The target is a META domain-containing protein from Mesonia.

Target sequence: MKNIGLVLIVMVFSVFGCKSPKEAVAELQSGKYDIVSINGEEIDDKAQVDINFNTEASRVTGSAGCNKYTASYTVENGMLEVKQAAVTKMSCMFMSIETQFLKAMSQVKSYKYKEDMILLLDENKNVILKGKK

Starting nanobody, numbered sequentially along the chain: QVQLQESGGGLVQPGGSLRLSCAASGSTISDYVVGWYRQDPGKGRELVALINSEGDTDYAGSVKGRFTISRDNAKNTVYLEMSSLKPEDTAVYYCNAAGFSPGGELLEFWGQGTQVTVSS

Modelled complex:
Amino acid sequence: MKNIGLVLIVMVFSVFGCKSPKEAVAELQSGKYDIVSINGEEIDDKAQVDINFNTEASRVTGSAGCNKYTASYTVENGMLEVKQAAVTKMSCMFMSIETQFLKAMSQVKSYKYKEDMILLLDENKNVILKGKK
Amino acid sequence: QVQLQESGGGLVQPGGSLRLSCAASGSTISDYVVGWYRQDPGKGRELVALINSEGDTDYAGSVKGRFTISRDNAKNTVYLEMSSLKPEDTAVYYCNAAGFSPGGELLEFWGQGTQVTVSS
């Protein structure tokens, strides 16, 4: 019958593993990522939105579109929270993208790596930011 | 140019309390996002608590409910009140001020650190 054994064997290596409650996650690494999408929508790469992690100081910096930002973060076992940012006060044509980016950053609760990308996720595990090296 | 001086560290028993001070000179501390960070040897500095220019605060999960950050603008000083201290709170504690110049350059200043040791 079915397949409970066969399904479980196959699903353990690809699907059943999604039921593991305590999976170790890759340690957050210093590095710069260019943001390519916000909440599932690709953004104009001329906006030059990026995230530069500095794990020696628990700092994230970058360009949010019109403005530069710096913020601290906390990280523990794959749970990532970006705390209050300092942001410059400029206006430009990318303010809508910037507003979306800064809001998404404030909603980040975790991260995962995929190939040369970092995926930042909200509390519901939706991917809200994608960054590419 | 901003200079930050930490004080108030020391040896304390588990369950005890300490107050750290970060006195600023050379600029107005309330113009910056100010944080306390802590560091174990061989590791990076981790955030403990923040206070922004408007007085809003935020904390690492591991210290929420036990530590309180505050600012006294008249003394140009930021404090960290630490209570219910645990051995895992043992670290060098650093004060940091971060902001931007009018020209958009990141301005960031660190103090020299103060040792907190929680031990029987």
């Amino acid at each position: 019958m079915k397949n409970i054994g066969l399904v479980l064997i196959v699903m353990v290596f690809s699907v059943f593993g999604c039921k593991s409650p305590k999976e170790a996650v890759a340690e957050l690494q210093s590095g710069k990522y260019d943001i390519v999408s916000i909440n599932g929508e690709e953004i104009d790469d001329k906006a030059q939105v990026d995230i530069n992690f500095n794990t020696e100081a628990s700092r994230v910096t970058g360009s949010a579109g019109c403005n530069k930002y710096t913020a601290s973060y906390t990280v523990e076992n794959g749970m990532l929270e970006v705390k209050q940012a300092a942001v410059t006060k400029m206006s430009c044509m990318f303010m809508s993208i910037e507003t979306q980016f800064l809001k998404a950053m404030s909603q980040v609760k975790s991260y995962k790596y995929k190939e040369d990308m970092i995926l930042l996720l909200d509390e519901n595990k939706n991917v809200i930011l994608k960054g590419k090296k | 140019q901003v200079q930050l001086q930490e004080s108030g560290g020391g040896l304390v028993q588990p369950g005890g309390s300490l107050r750290l001070s970060c006195a600023a000179s050379g600029s107005t501390i309330s113009d910056y996002v100010v944080g306390w960070y802590r560091q174990d040897p061989g590791k990076g500095r981790e955030l403990v608590a923040l206070i922004n220019s408007e007085g809003d605060t935020d904390y690492a999960g591991s210290v929420k409910g036990r530590f309180t950050i505050s600012r006294d603008n008249a003394k140009n000083t930021v404090y960290l009140e630490m209570s219910s201290l645990k051995p895992e709170d043992t670290a060098v504690y650093y004060c940091n001020a971060a902001g931007f110049s009018p020209g958009g350059e990141l301005l960031e200043f660190w103090g020299q650190g103060t040792q907190v040791t929680v031990s029987s």

All structures and outcomes are computed rather than measured, with each effect drawn from a comparison of predicted interfaces.

## Candidate 1

Think of D56->N, D58->H and G99->F together as a large downgrade to predicted binding relative to the starting design, which remains the reference. In CDR2, D58 forms a salt bridge with target K83 and D56 grazes target Q84, while G99 in CDR3 brushes target A86. The candidate cannot be placed reliably on the target. Lost negative charge and added bulk are both plausible causes.

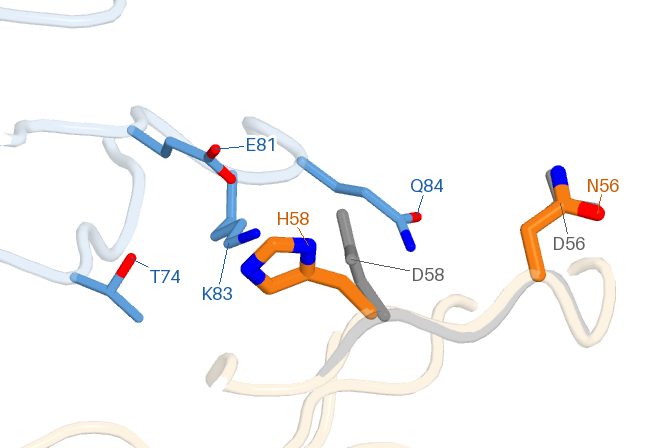
D58->H and D56->N are overlaid on the reference pose near target T74, E81, K83 and Q84, with old side chains gray, new ones orange and target residues blue. Only one of the repeated predictions is pictured each time, with dashes for its possible hydrogen bonds; the text counts only contacts that most of the models share.

## Candidate 2

The Y59->K variant is predicted to bind less tightly than the reference and is dropped. Y59 in CDR2 hydrogen-bonds through its backbone to target K83, whereas K59 makes only glancing contact. A positive charge may be unwelcome near the target lysine.

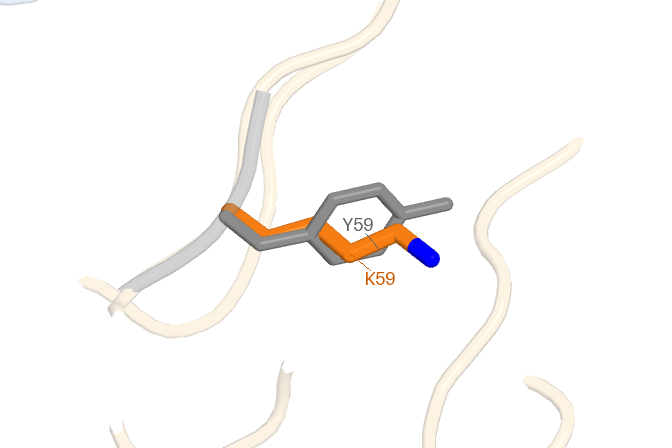
Y59->K is shown, with no target residue near enough to draw.

## Candidate 3

With D31->T installed, the nanobody is expected to be an inferior binder, so the reference stands. Neither residue at this CDR1 position makes lasting contact with the target, and the contacts do not explain the loss.

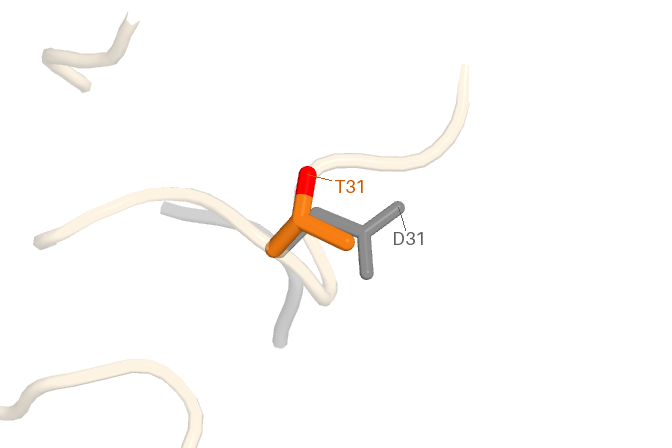
D31->T is shown, with no target residue within drawing range.

## Candidate 4

Introducing L106->F and E108->D increases predicted affinity, and this candidate becomes the reference. Both CDR3 positions keep their partners: residue 106 rests against target T70, and residue 108 forms a salt bridge with target R59. The shorter aspartate may hold its charge in a better position, but this comparison cannot separate the edits.

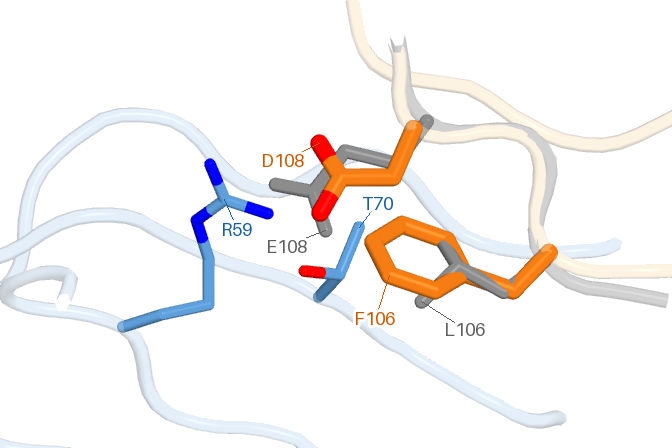
L106->F and E108->D appear with target R59 and T70.

## Candidate 5

The reversion F106->L is predicted to benefit binding, giving a new reference that differs from the start only by E108->D. Leucine meets target T70 just as phenylalanine does, and binder Y37 now lies against target R59. The preceding gain can therefore be assigned to D108, while the smaller side chain seems the better fit at 106.

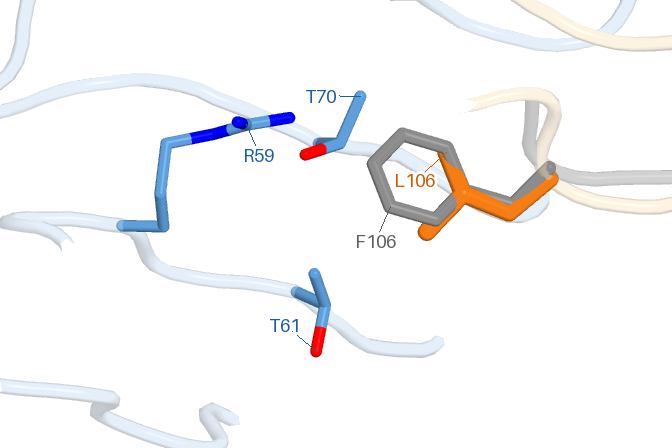
F106->L appears with target R59, T61 and T70.

## Candidate 6

As modelled, V33->F with N96->H is a large loss for binding, and neither edit is kept. In the reference, V33 sits against target A86 and N96 hydrogen-bonds to target R59. The candidate has no dependable binding pose. Histidine may be a poor partner for the arginine, or either new ring may fit badly.

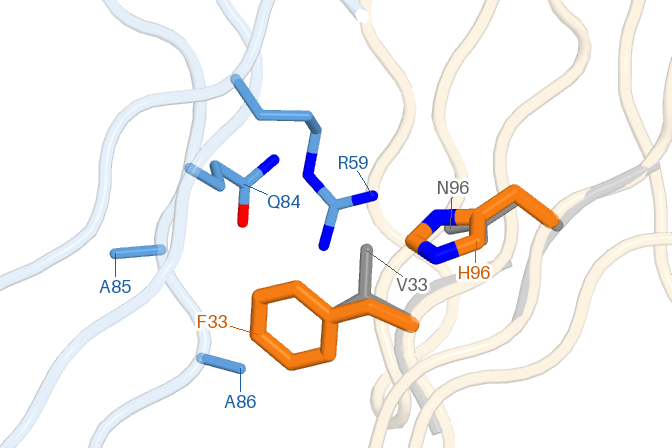
V33->F and N96->H are overlaid on the reference pose beside target R59, Q84, A85 and A86.

## Candidate 7

Think of S30->R with V33->S as a predicted downgrade, which leaves the reference in place. Position 30 has no steady partner before or after, and S33 gives up valine's contact with target A86. Binder L50 also loses target K83, while binder D58 trades a hydrogen bond to target Q84 for a salt bridge to K83. Lost hydrophobic packing is a reasonable, though unisolated, explanation.

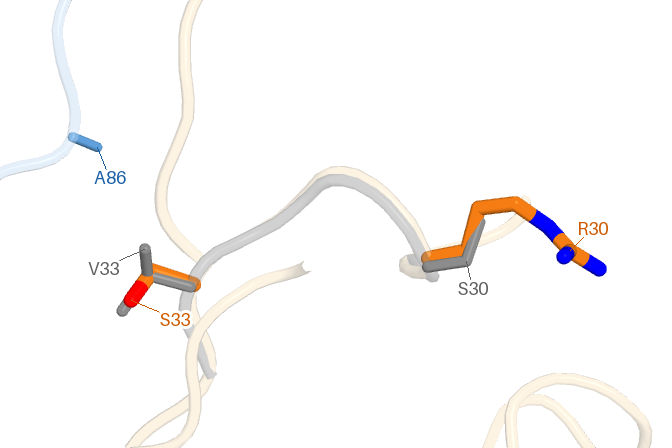
V33->S and S30->R are shown with target A86.

## Candidate 8

The D31->T variant of the current reference is predicted to bind about as tightly as its parent and is not adopted. Again, position 31 has no stable target contact. The same edit is unfavorable in candidate 3, a difference the contacts leave unexplained.

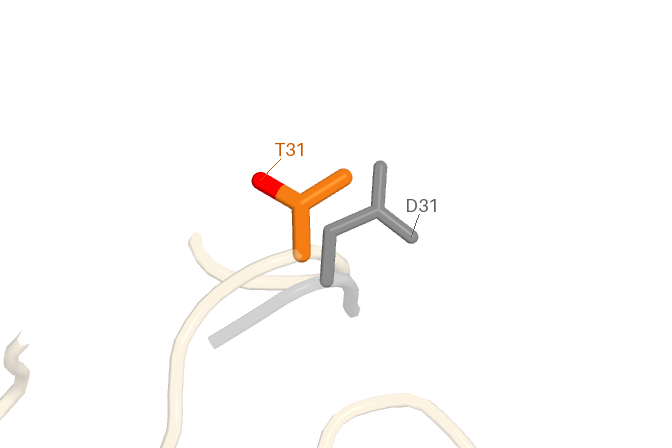
D31->T appears with no target residue close enough to include.

## Candidate 9

With G99->P installed, the nanobody is expected to be a far inferior binder, so glycine stays. G99 only brushes target A86, yet the proline variant has no reliable pose. Proline restricts backbone angles, so CDR3 may need a shape, or a clearance, that glycine allows. Candidate 1, which also replaces G99, is consistent with this reading.

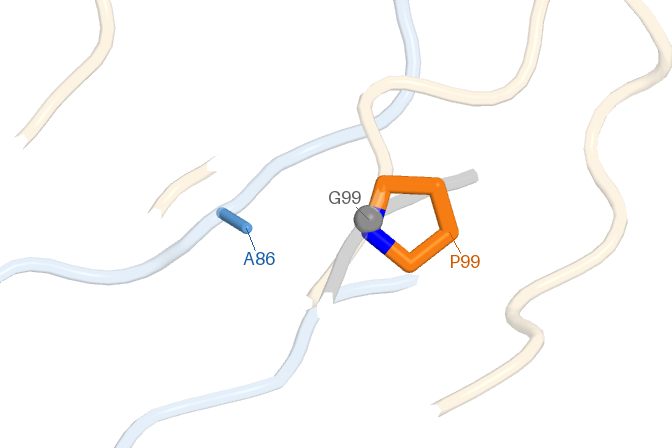
G99->P is shown near target A86.

## Candidate 10

Introducing D58->Y sharply decreases predicted affinity, and the edit is discarded. In the reference, D58 lies against target K83 and hydrogen-bonds to both the backbone and side chain of target Q84. Tyrosine keeps the K83 contact and adds packing and a hydrogen bond with target T74, while binder L50 reaches Q84. These additions apparently cannot repay the lost Q84 bonds and the missing negative charge beside the lysine.

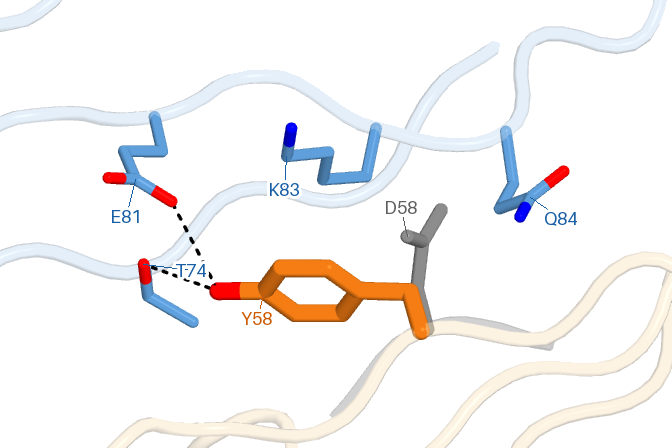
D58->Y appears among target T74, E81, K83 and Q84.

## Candidate 11

V33->W with E105->D is predicted to be neutral for binding, so the reference is unchanged. Tryptophan extends valine's contact with target A86 across Q84 and A85, and D105 skims target K68, where E105 has no steady contact. Binder W110 gains target A57, but binder L50 loses target K83, and binder D58 exchanges a hydrogen bond to target Q84 for a salt bridge to K83. Gains and losses may cancel.

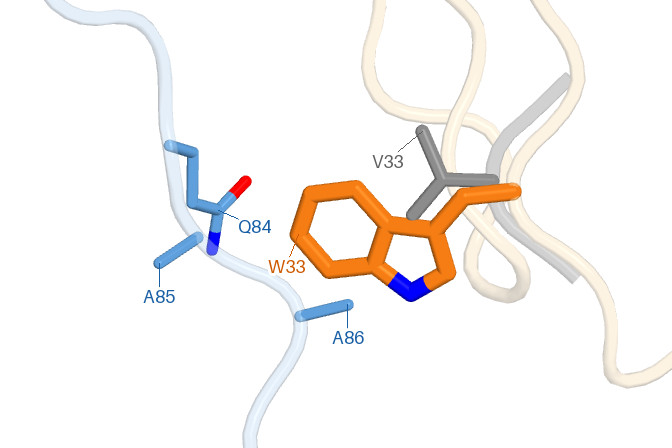
V33->W is shown with target Q84, A85 and A86.

## Candidate 12

As modelled, the combination of V33->W, V34->M and A98->V is a gain for binding, and all three edits enter the reference. W33 again covers target Q84, A85 and A86. Position 34 has no steady target contact, and V98 keeps alanine's light touch on target R59 and T70 but not A86. Binder Y37 moves from packing to hydrogen bonding with R59, and binder D58 again swaps a Q84 bond for the salt bridge to target K83.

Unlike in candidate 11, binder L50 holds on to K83. M34 or V98 may help accommodate the tryptophan, but no single edit can take the credit.

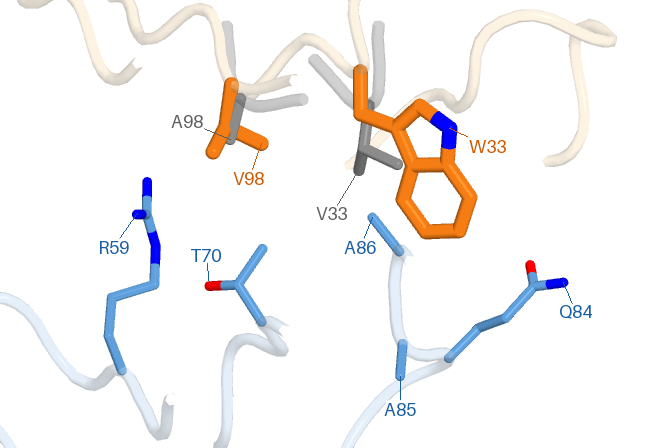
V33->W and A98->V appear with target R59, T70, Q84, A85 and A86.

## Candidate 13

Think of F100->Y with D108->T as a severe predicted downgrade that is not carried forward. F100 nestles among target K68, Y69, T70, A86, V87 and T88. Tyrosine retains only V87 and T88, adding a hydrogen bond to the V87 backbone, and T108 loses the salt bridge to target R59. The added hydroxyl may displace the ring, though the lost charge could matter as much.

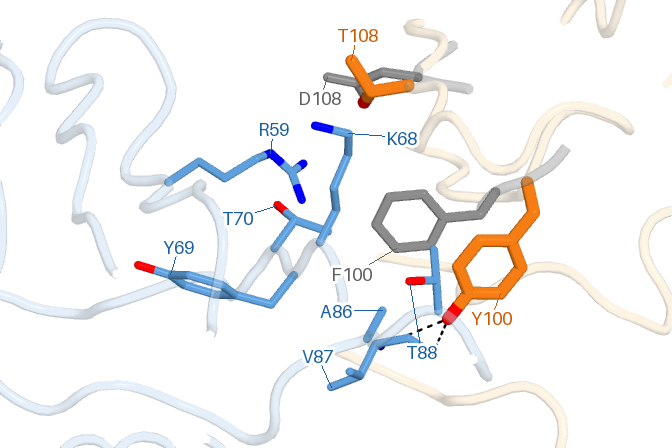
F100->Y and D108->T are shown with target R59, K68 to T70 and A86 to T88.

## Candidate 14

The variant carrying F100->T and G104->Q is predicted to bind far less tightly than the reference and is set aside. The broad packing of F100 disappears, as does the faint contact of G104 with target K68 and T88, and the nanobody shifts on the target. Threonine is probably too small to replace the ring, although glutamine may also disturb the loop.

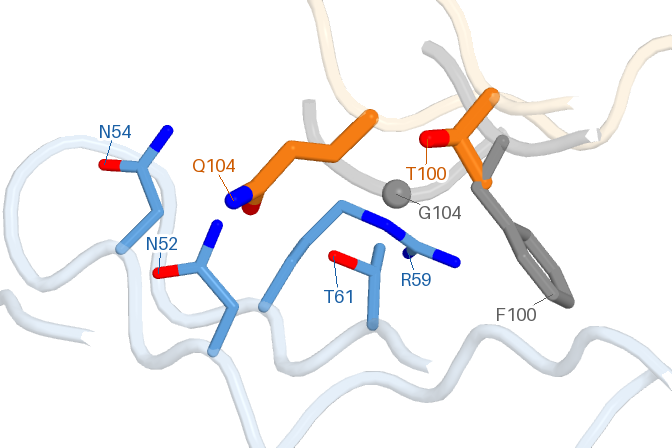
F100->T and G104->Q are shown with the old binder overlaid on the new pose, near target N52, N54, R59 and T61.

## Candidate 15

With E105->Q installed, the nanobody is expected to be an equivalent binder, and the reference keeps E105. The glutamate only grazes target K68, and glutamine has no lasting contact. This peripheral charge appears to contribute little.

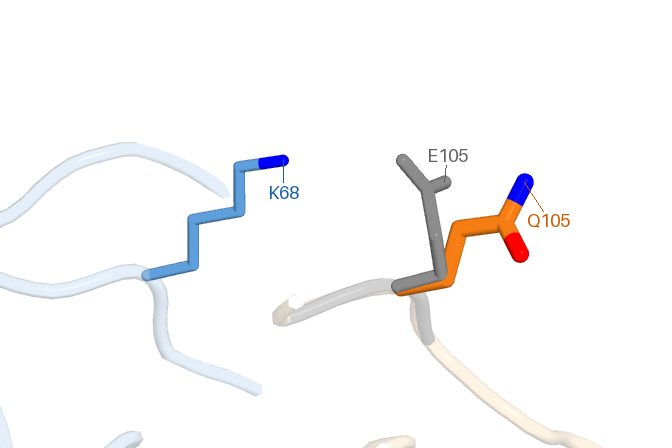
E105->Q appears near target K68.

## Candidate 16

Introducing N52->Y and F100->S greatly decreases predicted affinity, so both are dropped. In the reference, binder N52 hydrogen-bonds to target Q84, and F100 spans target K68 to T70 and A86 to T88. No trustworthy pose emerges for the candidate. Losing the ring is a likely cause, in line with candidates 13 and 14, but F100 is never edited alone.

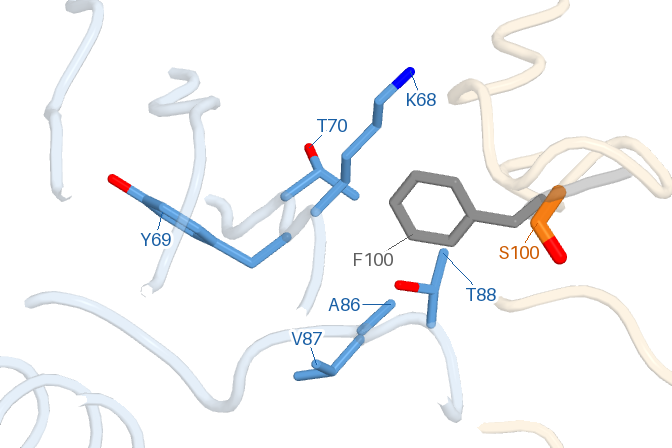
F100->S is overlaid on the reference pose among target K68 to T70 and A86 to T88.

## Candidate 17

Y59->W with G104->S is computed to be neutral for binding, and the reference stands. W59 preserves the backbone hydrogen bond to target K83, suggesting that another aromatic can serve where lysine does not. S104 turns glycine's marginal contact with target K68 into a backbone hydrogen bond, with no net benefit for the pair.

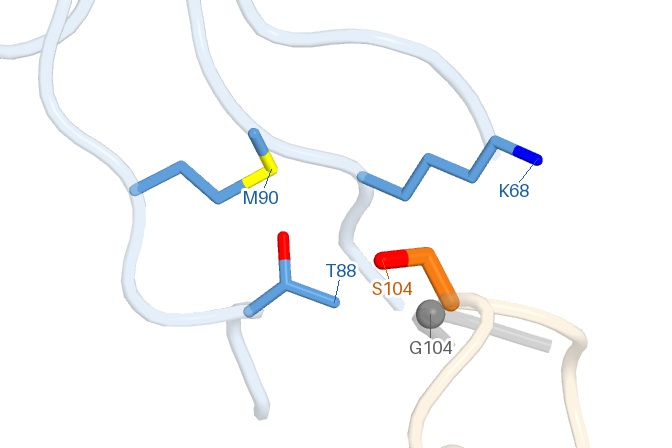
G104->S is shown with target K68, T88 and M90.

## Candidate 18

As modelled, L106->P is a loss for binding, and leucine is retained. Leucine and phenylalanine both rest against target T70, whereas proline loses that contact. Its short ring may fail to reach, or may bend the loop away.

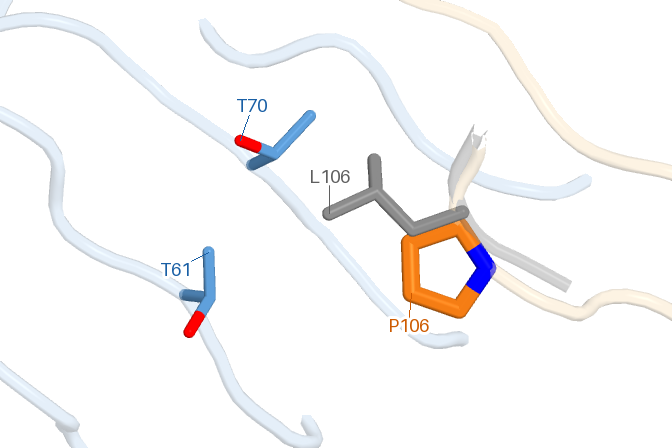
L106->P appears with target T61 and T70.

## What the target asks of a binder

The best design is candidate 12, which carries V33->W, V34->M, A98->V and E108->D. Its interface is predicted with confidence, and it is expected to bind far better than the start.

Final sequence: QVQLQESGGGLVQPGGSLRLSCAASGSTISDYWMGWYRQDPGKGRELVALINSEGDTDYAGSVKGRFTISRDNAKNTVYLEMSSLKPEDTAVYYCNAVGFSPGGELLDFWGQGTQVTVSS

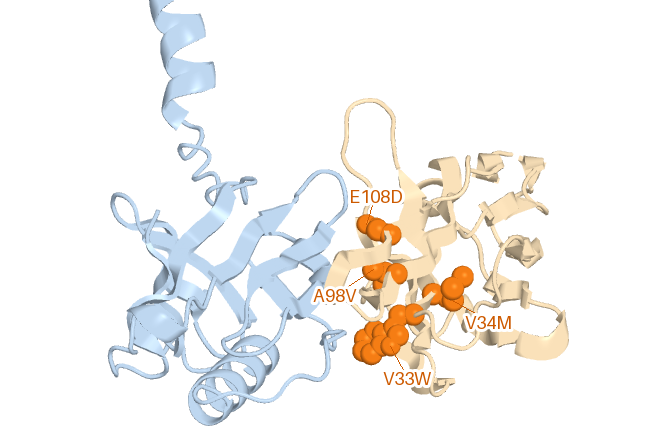
The final complex shows the target in pale blue, the binder in pale orange and the side chains that differ from the start as orange spheres.

The predictions favor hydrophobic packing supported by salt bridges. Binder F100 spans target K68 to T70 and A86 to T88, and leucine at 106 suits target T70. Position 33 seems to need a hydrophobic side chain against target A86, with tryptophan favored in the company of M34 and V98. Binder L47 and L50 cover target S72 and K83, and W110 meets target A57.

Aspartate is the favored residue at binder 58, facing target K83, and at 108, facing target R59. Hydrogen bonds complete the interface: binder Y37 and N96 to target R59, N52 to target Q84, the backbone of an aromatic residue 59 to target K83, and the R45 backbone to target E56 and S58.

The predictions disfavor proline at binder 99 or 106, lysine at 59 and loss of the acid at 58. Replacing F100, N52 or N96, or neutralizing 108, also looks risky, although that evidence comes only from combined edits.